# Editing an antibody against a Rhodothermus PqqD family protein

A leucine sits near the end of a helix in our target, a PqqD family protein from Rhodothermus, offering a greasy foothold on an acidic surface. An aspartate lies next to it, and glutamates dot the loop and helix that follow. The binder facing this site is an antibody Fv, made of a heavy and a light variable domain.

Target sequence: MARYEPDPRVNFTRFDEGEGVLLHLETKSYYTLNATGVFIWEQLEAGRRTIEALVAALLDHYEVTQEEAERQVRAFLEELEQEGLVQRQV

Starting antibody: VH: EVQLVESGGGLVQPGGSLRLSCAASGFTFSGYSMNWVRQAPGKGLEWVGQILDKDFSYTTHYAESVKGRFTISRDDSKNSLYLQMNSLKTEDTAVYYCARGRKRKTKDGGYWGQGTTVTVSS VL: DIVMTQTPLSLSVTPGQPASISCKSSQSLTYGGRITFLNWVLQKPGQSPQRLIYEASNRLSGVPDRFSGSGSGTDFTLKISRVEAEDVGVYYCMQTYKAPTFGQGTKLEIK

Here is the predicted structure of the unmutated complex.
């Protein structure tokens, strides 16, 4: 089961109405988060580091199908990994 | 008091188009996913599709039987849900219900409108 | 698509007696061993459908406690401990794991 670790050099800032931004302090790249992105990032920081754990958290908070929750989590983690904001560990 | 009122049903020929509306009141419409469910005469329930709320970027999903022909939209400023039906077939003849999604961790009852009838016939 | 199969399709019950309806899904509706995407819906004669049970076993507000749901994975049951005249109608199981699908319906009648 792959684990996703937030990069320790990433700073998270939450804005009004559930949006936020991730800033990589070394590269100065930034990544904007909508409400679901903020929720998932906060779960990562809280120690939920697998797709299964993040999907379960999303399903506990939102009324969506399992299929939609998994799609949202996978797409989000893939994008963050590509941007260097999380590291995948097997 | 939660109310969902469908309108726009009627008689249409195969190949035609029809637009259904659902007017919502008594709750914060923008915070709920919304669904269309239909029931052919004398038959069971069939989910048609859904549109999620703003937190999910209004993502839509459709039953395979209507994909490509039906489009769901919503206007949160008007508390309204819509179903655009194109290329209608006789198999689309049904009562169409709009139904509010449920918030997780609540015991609120499911809310369905009274339905609007669509008849597709020569 | 997840196929939902209900048994029986019709049920005739003497008032005050119990009733039981089975629902089977073509794949598991339980995620992570804890969240089950199975609902029960009732459509009374001449009325719109209404949801009775969510997550296999939880009653919605206003649903009498004589209704109980159970099951996980692929096998689910709705029980009515003492059927009343107002319970007549068609009962559907519905999954929301993927694109929602309904069972065929079980018509409950009073003898």

All structures and outcomes here are computed predictions, and none has been tested in the lab. Residues are numbered sequentially along each chain, without a standard antibody scheme. Antibody residues are marked heavy or light.

That leucine is target L59, and at the start light Y31, I35 and F37 of CDR-L1 gather around it. CDR-H3 reaches target D60 and E63, while CDR-H2 rests heavy F56 against a patch around target Y62 and V64. Each design is compared with the parent sequence, the best one found up to that point.

Design 1. The edit is heavy R104->K in CDR-H3, where the arginine hydrogen-bonds to the backbone of target L59 and forms a salt bridge with target D60. Predicted affinity rises, and this becomes the parent sequence. Lysine gives up that salt bridge but keeps the hydrogen bond and lies along target D60, H61 and Y62. Its slimmer tip may fit better where the helix ends.

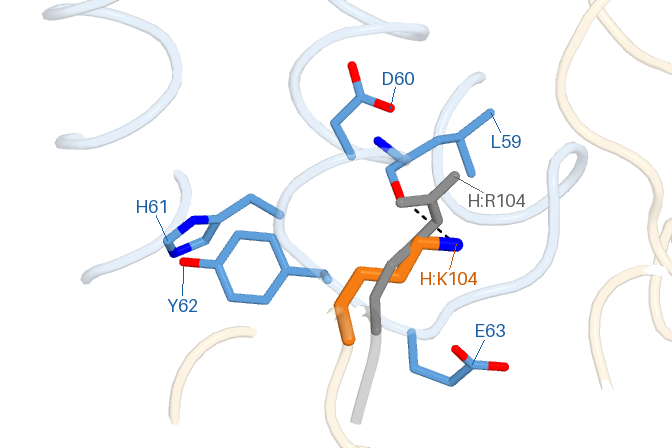
Heavy R104->K beside target L59 through E63, with the old side chain in gray, the new one in orange and target residues in blue. Dashes in these pictures mark polar contacts in a single prediction; a bond that most other predictions lack is treated as absent in the text.

Design 2. Heavy K104->P replaces the lysine that reaches the backbone of target L59. The calculation strongly disfavors it, so lysine stays. Proline still touches target D60 through E63, but the hydrogen bond is gone, as is the salt bridge from heavy R102 to target E63. Proline has no donor to offer, and its ring probably also constrains the loop.

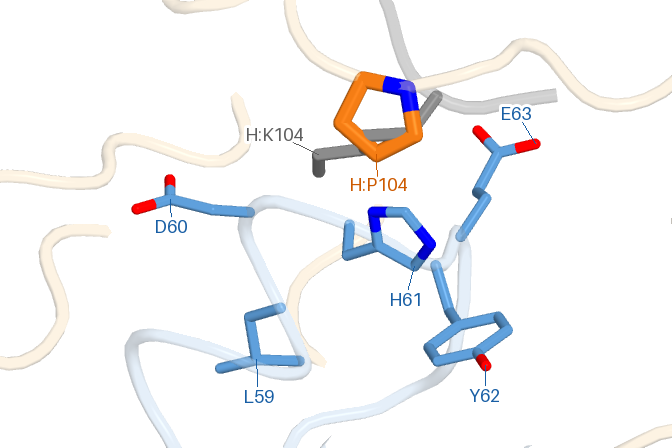
Heavy K104->P with target L59, D60, H61, Y62 and E63.

Design 3. Heavy K103->L comes with light I35->Y. The lysine only grazes target E63, and the isoleucine rests on target L59. This is a far better predicted binder, and both edits carry forward. Light Y35 covers target A56, L59 and D60, hydrogen-bonding to the A56 backbone and to D60, while heavy K104 gains a salt bridge to target E63. Heavy L103 remains marginal. The tyrosine, which suits a partly greasy, partly polar surface, is the likelier contributor, though neither edit is tested alone.

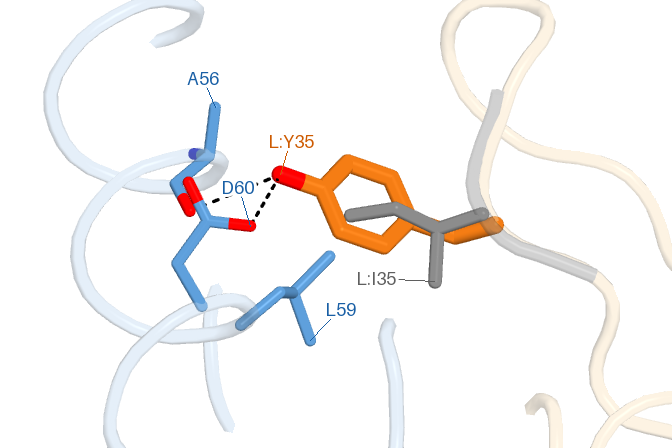
Light I35->Y with target A56, L59 and D60.

Design 4. Light R34->N exchanges an arginine that is salt-bridged to target D60 for a short, neutral amide. The edit is expected to hurt and is dropped. Asparagine finds no lasting contact, which suggests that pairing with this aspartate takes reach and positive charge.

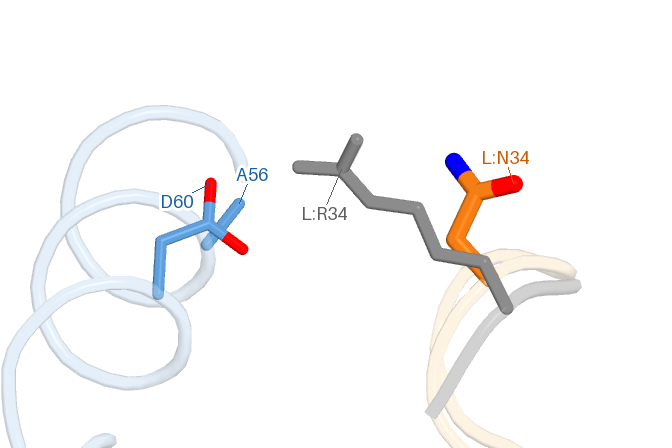
Light R34->N with target A56 and D60.

Design 5. Two serines arrive through heavy T106->S and light K98->S. The threonine has no stable target contact, and the lysine leans on target E67. Predicted affinity is essentially unchanged, and the parent sequence stands. Heavy S106 likewise has no partner, and light S98 still meets target E67, so that contact seems not to need a charge.

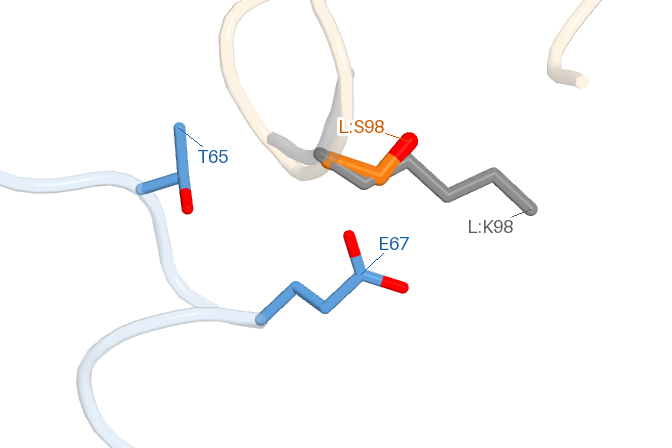
Light K98->S with target T65 and E67.

Design 6. Heavy K104->T alters the lysine that now bonds to the target L59 backbone, runs along target D60 to Y62 and pairs with target E63. Predicted affinity falls steeply, and lysine is retained. Threonine merely brushes target Y62 and E63. It can donate a hydrogen bond but is probably too short to deliver it where lysine and arginine do.

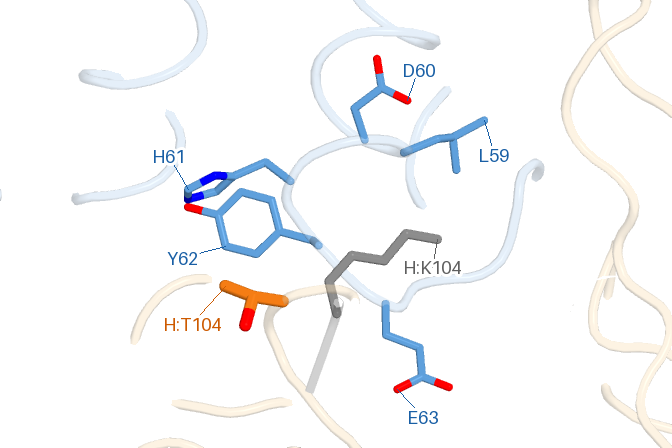
Heavy K104->T with target L59 through E63.

Design 7. This design combines heavy T59->Y, light R34->I and light F37->S. The threonine skims target E68 and Q72, the arginine pairs with target D60, and the phenylalanine presses against target L59, T65 and Q66. The predicted effect is strongly negative, and all three are discarded. The antibody shifts on the target: light S37 loses contact, light I34 trades the salt bridge for packing against target A56, and heavy Y59 stays peripheral. Losing both the ring and the charge is a plausible cause, but their shares cannot be separated.

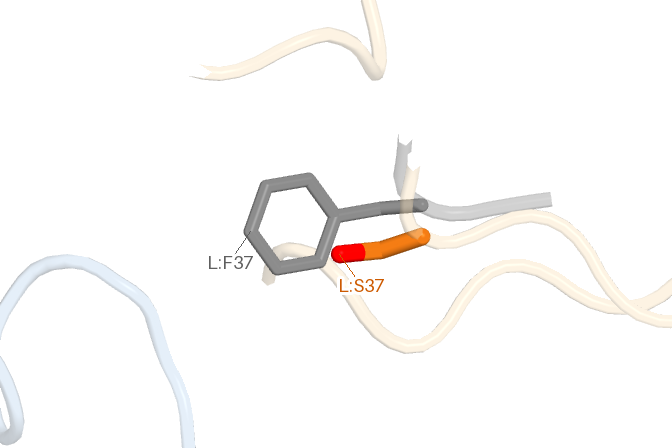
Light F37->S, with the old binder laid onto the new pose and no target residue near enough to draw.

Design 8. Heavy L52->Y enlarges a leucine lying against target E68, and light T96->Q lengthens a threonine at the edge of target T65 and Q66. The result is a poorer predicted binder and is set aside. Tyrosine adds contact with target V64, while glutamine hardly engages. Meanwhile, heavy D55 loses its backbone-to-backbone hydrogen bond with target T36, and heavy K104 loses its salt bridge. The added bulk may nudge these residues out of position.

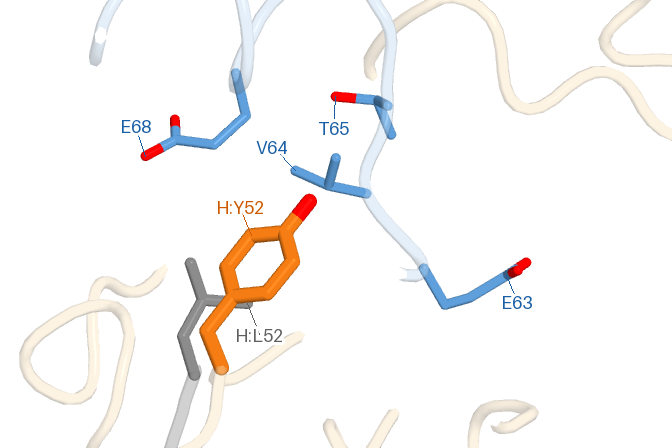
Heavy L52->Y with target E63, V64, T65 and E68.

Design 9. Heavy F56->R and light Y31->T replace two aromatic residues. The phenylalanine nestles among target T36, Y62, V64 and Q72, and the tyrosine lies on target V55, L59 and Q66. The pair is heavily disfavored by the calculation and is not kept. The antibody can no longer be placed reliably, so there are no new contacts to interpret. Either ring, or both, may be needed to seat it.

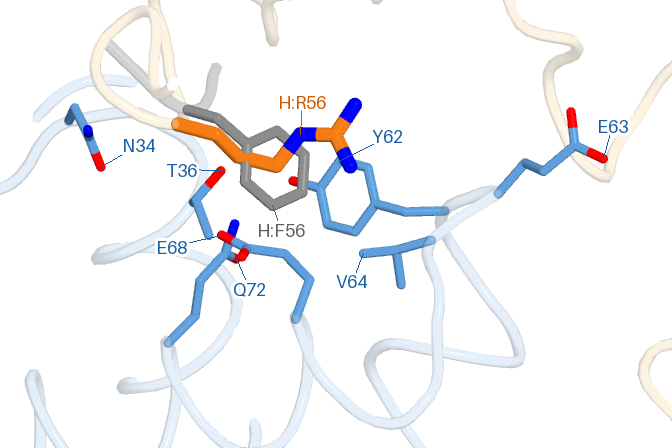
Heavy F56->R with target residues including T36, Y62, V64 and Q72.

Design 10. The edits are heavy S33->N, light G32->L and light K98->S. Of the old residues, only the lysine has a consistent partner, target E67. Predicted affinity rises, and all three enter the parent sequence. Light L32 now reaches target E52, heavy N33 lightly touches target E63 and V64, and light S98 stays on target E67. Since that serine appears in design 5 with no net effect, the gain probably comes from one or both of the other edits extending the interface.

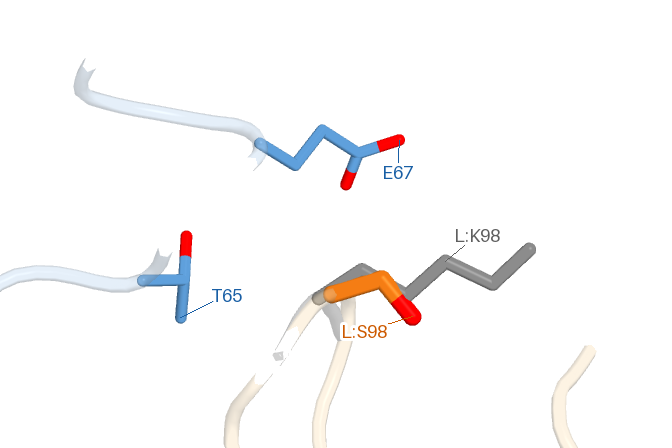
Light K98->S beside target T65 and E67.

Design 11. Heavy F56->M changes the ring that contacts target T36, Y62, V64 and Q72, and heavy R102->S changes an arginine salt-bridged to target E63. Together they are expected to hurt, and neither is adopted. Methionine holds only target Y62 and V64. Serine scarcely reaches target E63, which also loses its salt bridge from heavy K104. Thinner packing and lost charge pairing could both contribute.

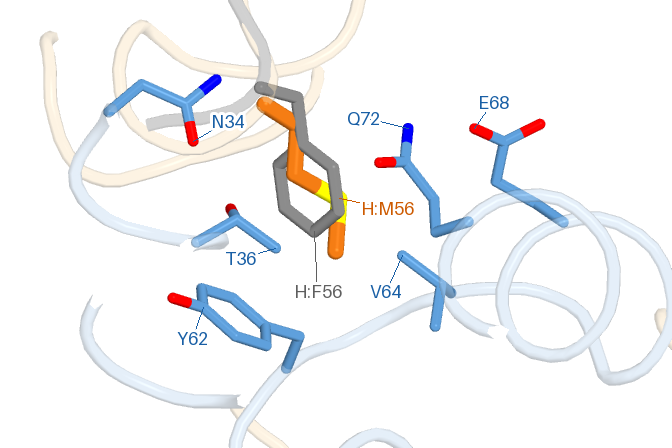
Heavy F56->M with target residues including T36, Y62, V64 and Q72.

Design 12. Heavy K104->P is joined by light Y35->I and light Y97->F. The lysine spans target L59 to E63, light Y35 grips target A56, L59 and D60, and light Y97 hydrogen-bonds with target Q66 and E67. Predicted affinity drops sharply, leaving the parent sequence in place. Proline and isoleucine lose their predecessors' hydrogen bonds, and phenylalanine keeps only its packing and backbone bond with target Q66. Proline alone is very costly in design 2, so this says little about either tyrosine.

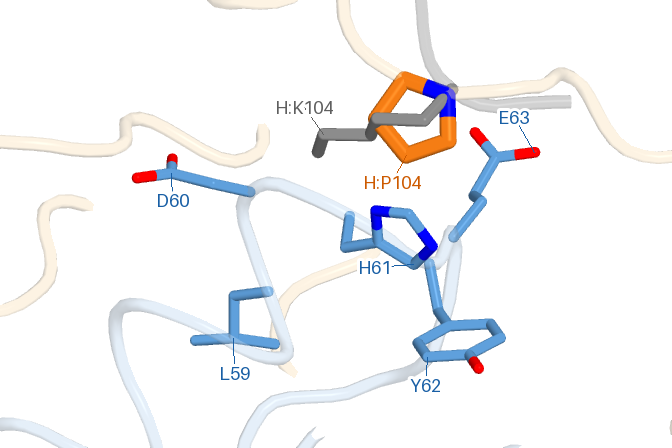
Heavy K104->P beside target L59 through E63.

Design 13. Heavy F56->Y adds a hydroxyl to the ring facing target Y62 and V64, while light Y31->M swaps out the ring on target V55, L59 and Q66. This is a much poorer predicted binder and goes no further. No dependable arrangement of the complex emerges, so contacts cannot explain the result. The hydroxyl might be hard to accommodate, or the loss of light Y31, shared with design 9, might be responsible.

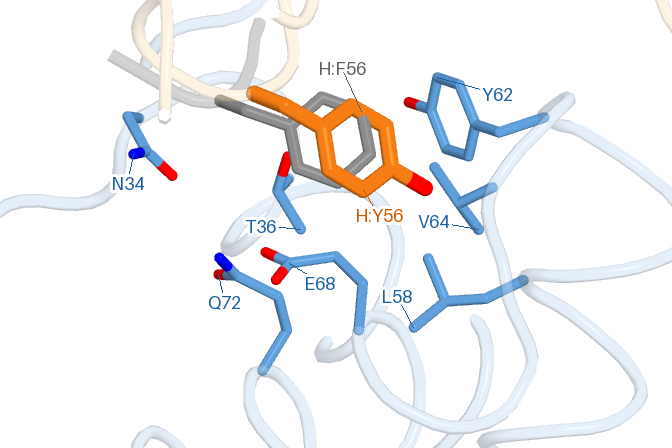
Heavy F56->Y with target residues including T36, L58, Y62 and V64.

Design 14. Heavy F56->P is the sole edit, again at the ring set among target T36, Y62, V64 and Q72. The predicted effect is large and negative, so phenylalanine remains. Proline makes only glancing contact with target N34 and Q72. Neighboring heavy D55 loses its hydrogen bonds to target T36 and bonds to target N34 instead. Proline likely both vacates the patch and reshapes CDR-H2.

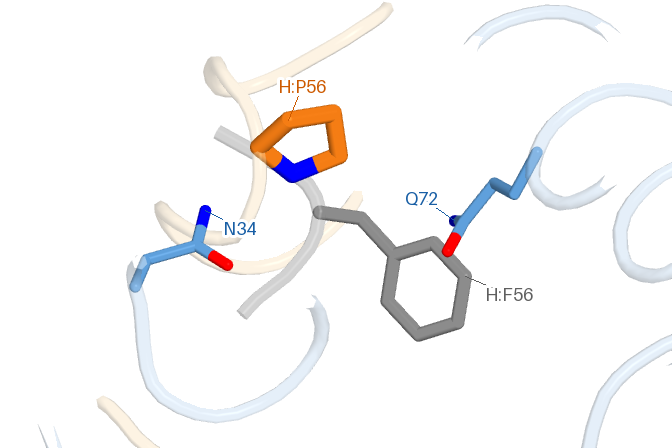
Heavy F56->P with target N34 and Q72, the old binder laid onto the new pose.

Design 15. Heavy D55->N accompanies light F37->Y. The aspartate touches target A35 and Y62 and bonds through its backbone to target T36, and the phenylalanine meets target L59, T65 and Q66. The calculation strongly disfavors the pair, and the parent sequence holds. Heavy N55 loses target A35 and the backbone-to-backbone bond, light Y37 loses target T65, and the heavy K104 salt bridge disappears. At least one of these positions appears intolerant of even a conservative edit.

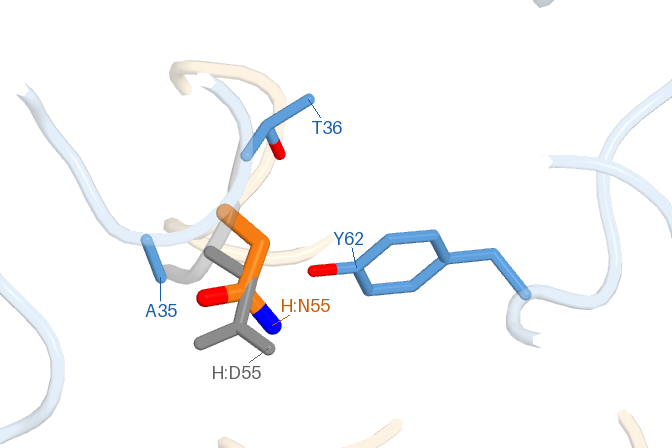
Heavy D55->N with target A35, T36 and Y62.

Design 16. Heavy N33->D puts a charge on a residue just brushing target E63 and V64, and light F37->W enlarges the ring on target L59, T65 and Q66. Predicted affinity falls a long way, and both edits are left out. Tryptophan gains a hydrogen bond to target Q66 but loses target T65, and CDR-H2 loses its bonds to target N34 and T36. The aspartate, still near target E63, may be repelled by it, or the larger ring may disturb the fit.

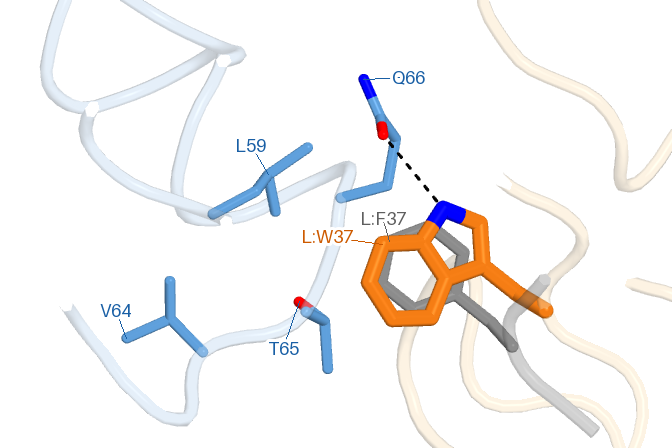
Light F37->W with target L59, V64, T65 and Q66.

The best overall is design 10, a far better predicted binder than the starting antibody, with a confidently modelled interface. It carries heavy S33->N, K103->L and R104->K, together with light G32->L, I35->Y and K98->S.

Final antibody: VH: EVQLVESGGGLVQPGGSLRLSCAASGFTFSGYNMNWVRQAPGKGLEWVGQILDKDFSYTTHYAESVKGRFTISRDDSKNSLYLQMNSLKTEDTAVYYCARGRLKKTKDGGYWGQGTTVTVSS VL: DIVMTQTPLSLSVTPGQPASISCKSSQSLTYLGRYTFLNWVLQKPGQSPQRLIYEASNRLSGVPDRFSGSGSGTDFTLKISRVEAEDVGVYYCMQTYSAPTFGQGTKLEIK

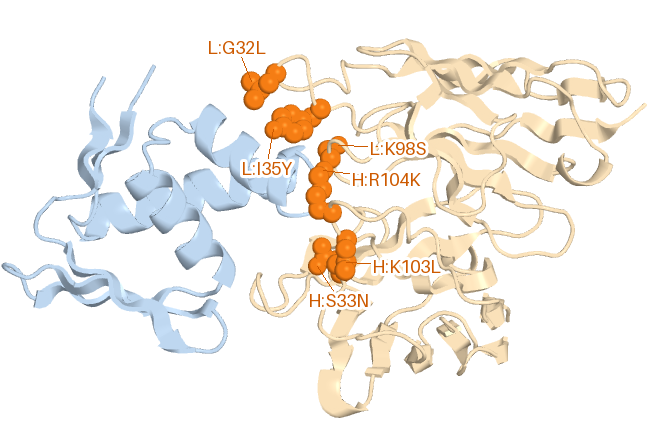
The whole final complex, with the target in pale blue, the binder in pale orange and side chains that differ from the start as orange spheres.

For the acidic part of this target, the predictions favor long, positive side chains. The clearest case is heavy 104, where lysine reaches both the target L59 backbone and target E63, and is preferred to arginine and greatly preferred to threonine or proline. Arginine is favored at light 34, opposite target D60. Heavy R102 pairs similarly with target E63, though it is never edited alone.

For the hydrophobic patches, they favor aromatic rings: heavy F56 against target Y62 and V64, and light Y31, Y35 and F37 around target L59. The light chain evidence here comes from combined edits and is less certain. Backbone hydrogen bonds from heavy D55 and light Y97 complete the modelled interface, while light 98 appears to accept either lysine or serine.

The predictions argue against proline at heavy 56 or 104, against shortening the basic residues that face target D60 and E63, and against added bulk that gains one contact while disturbing established hydrogen bonds. They favor keeping the existing rings and extending contact along the target helix from E52 to D60.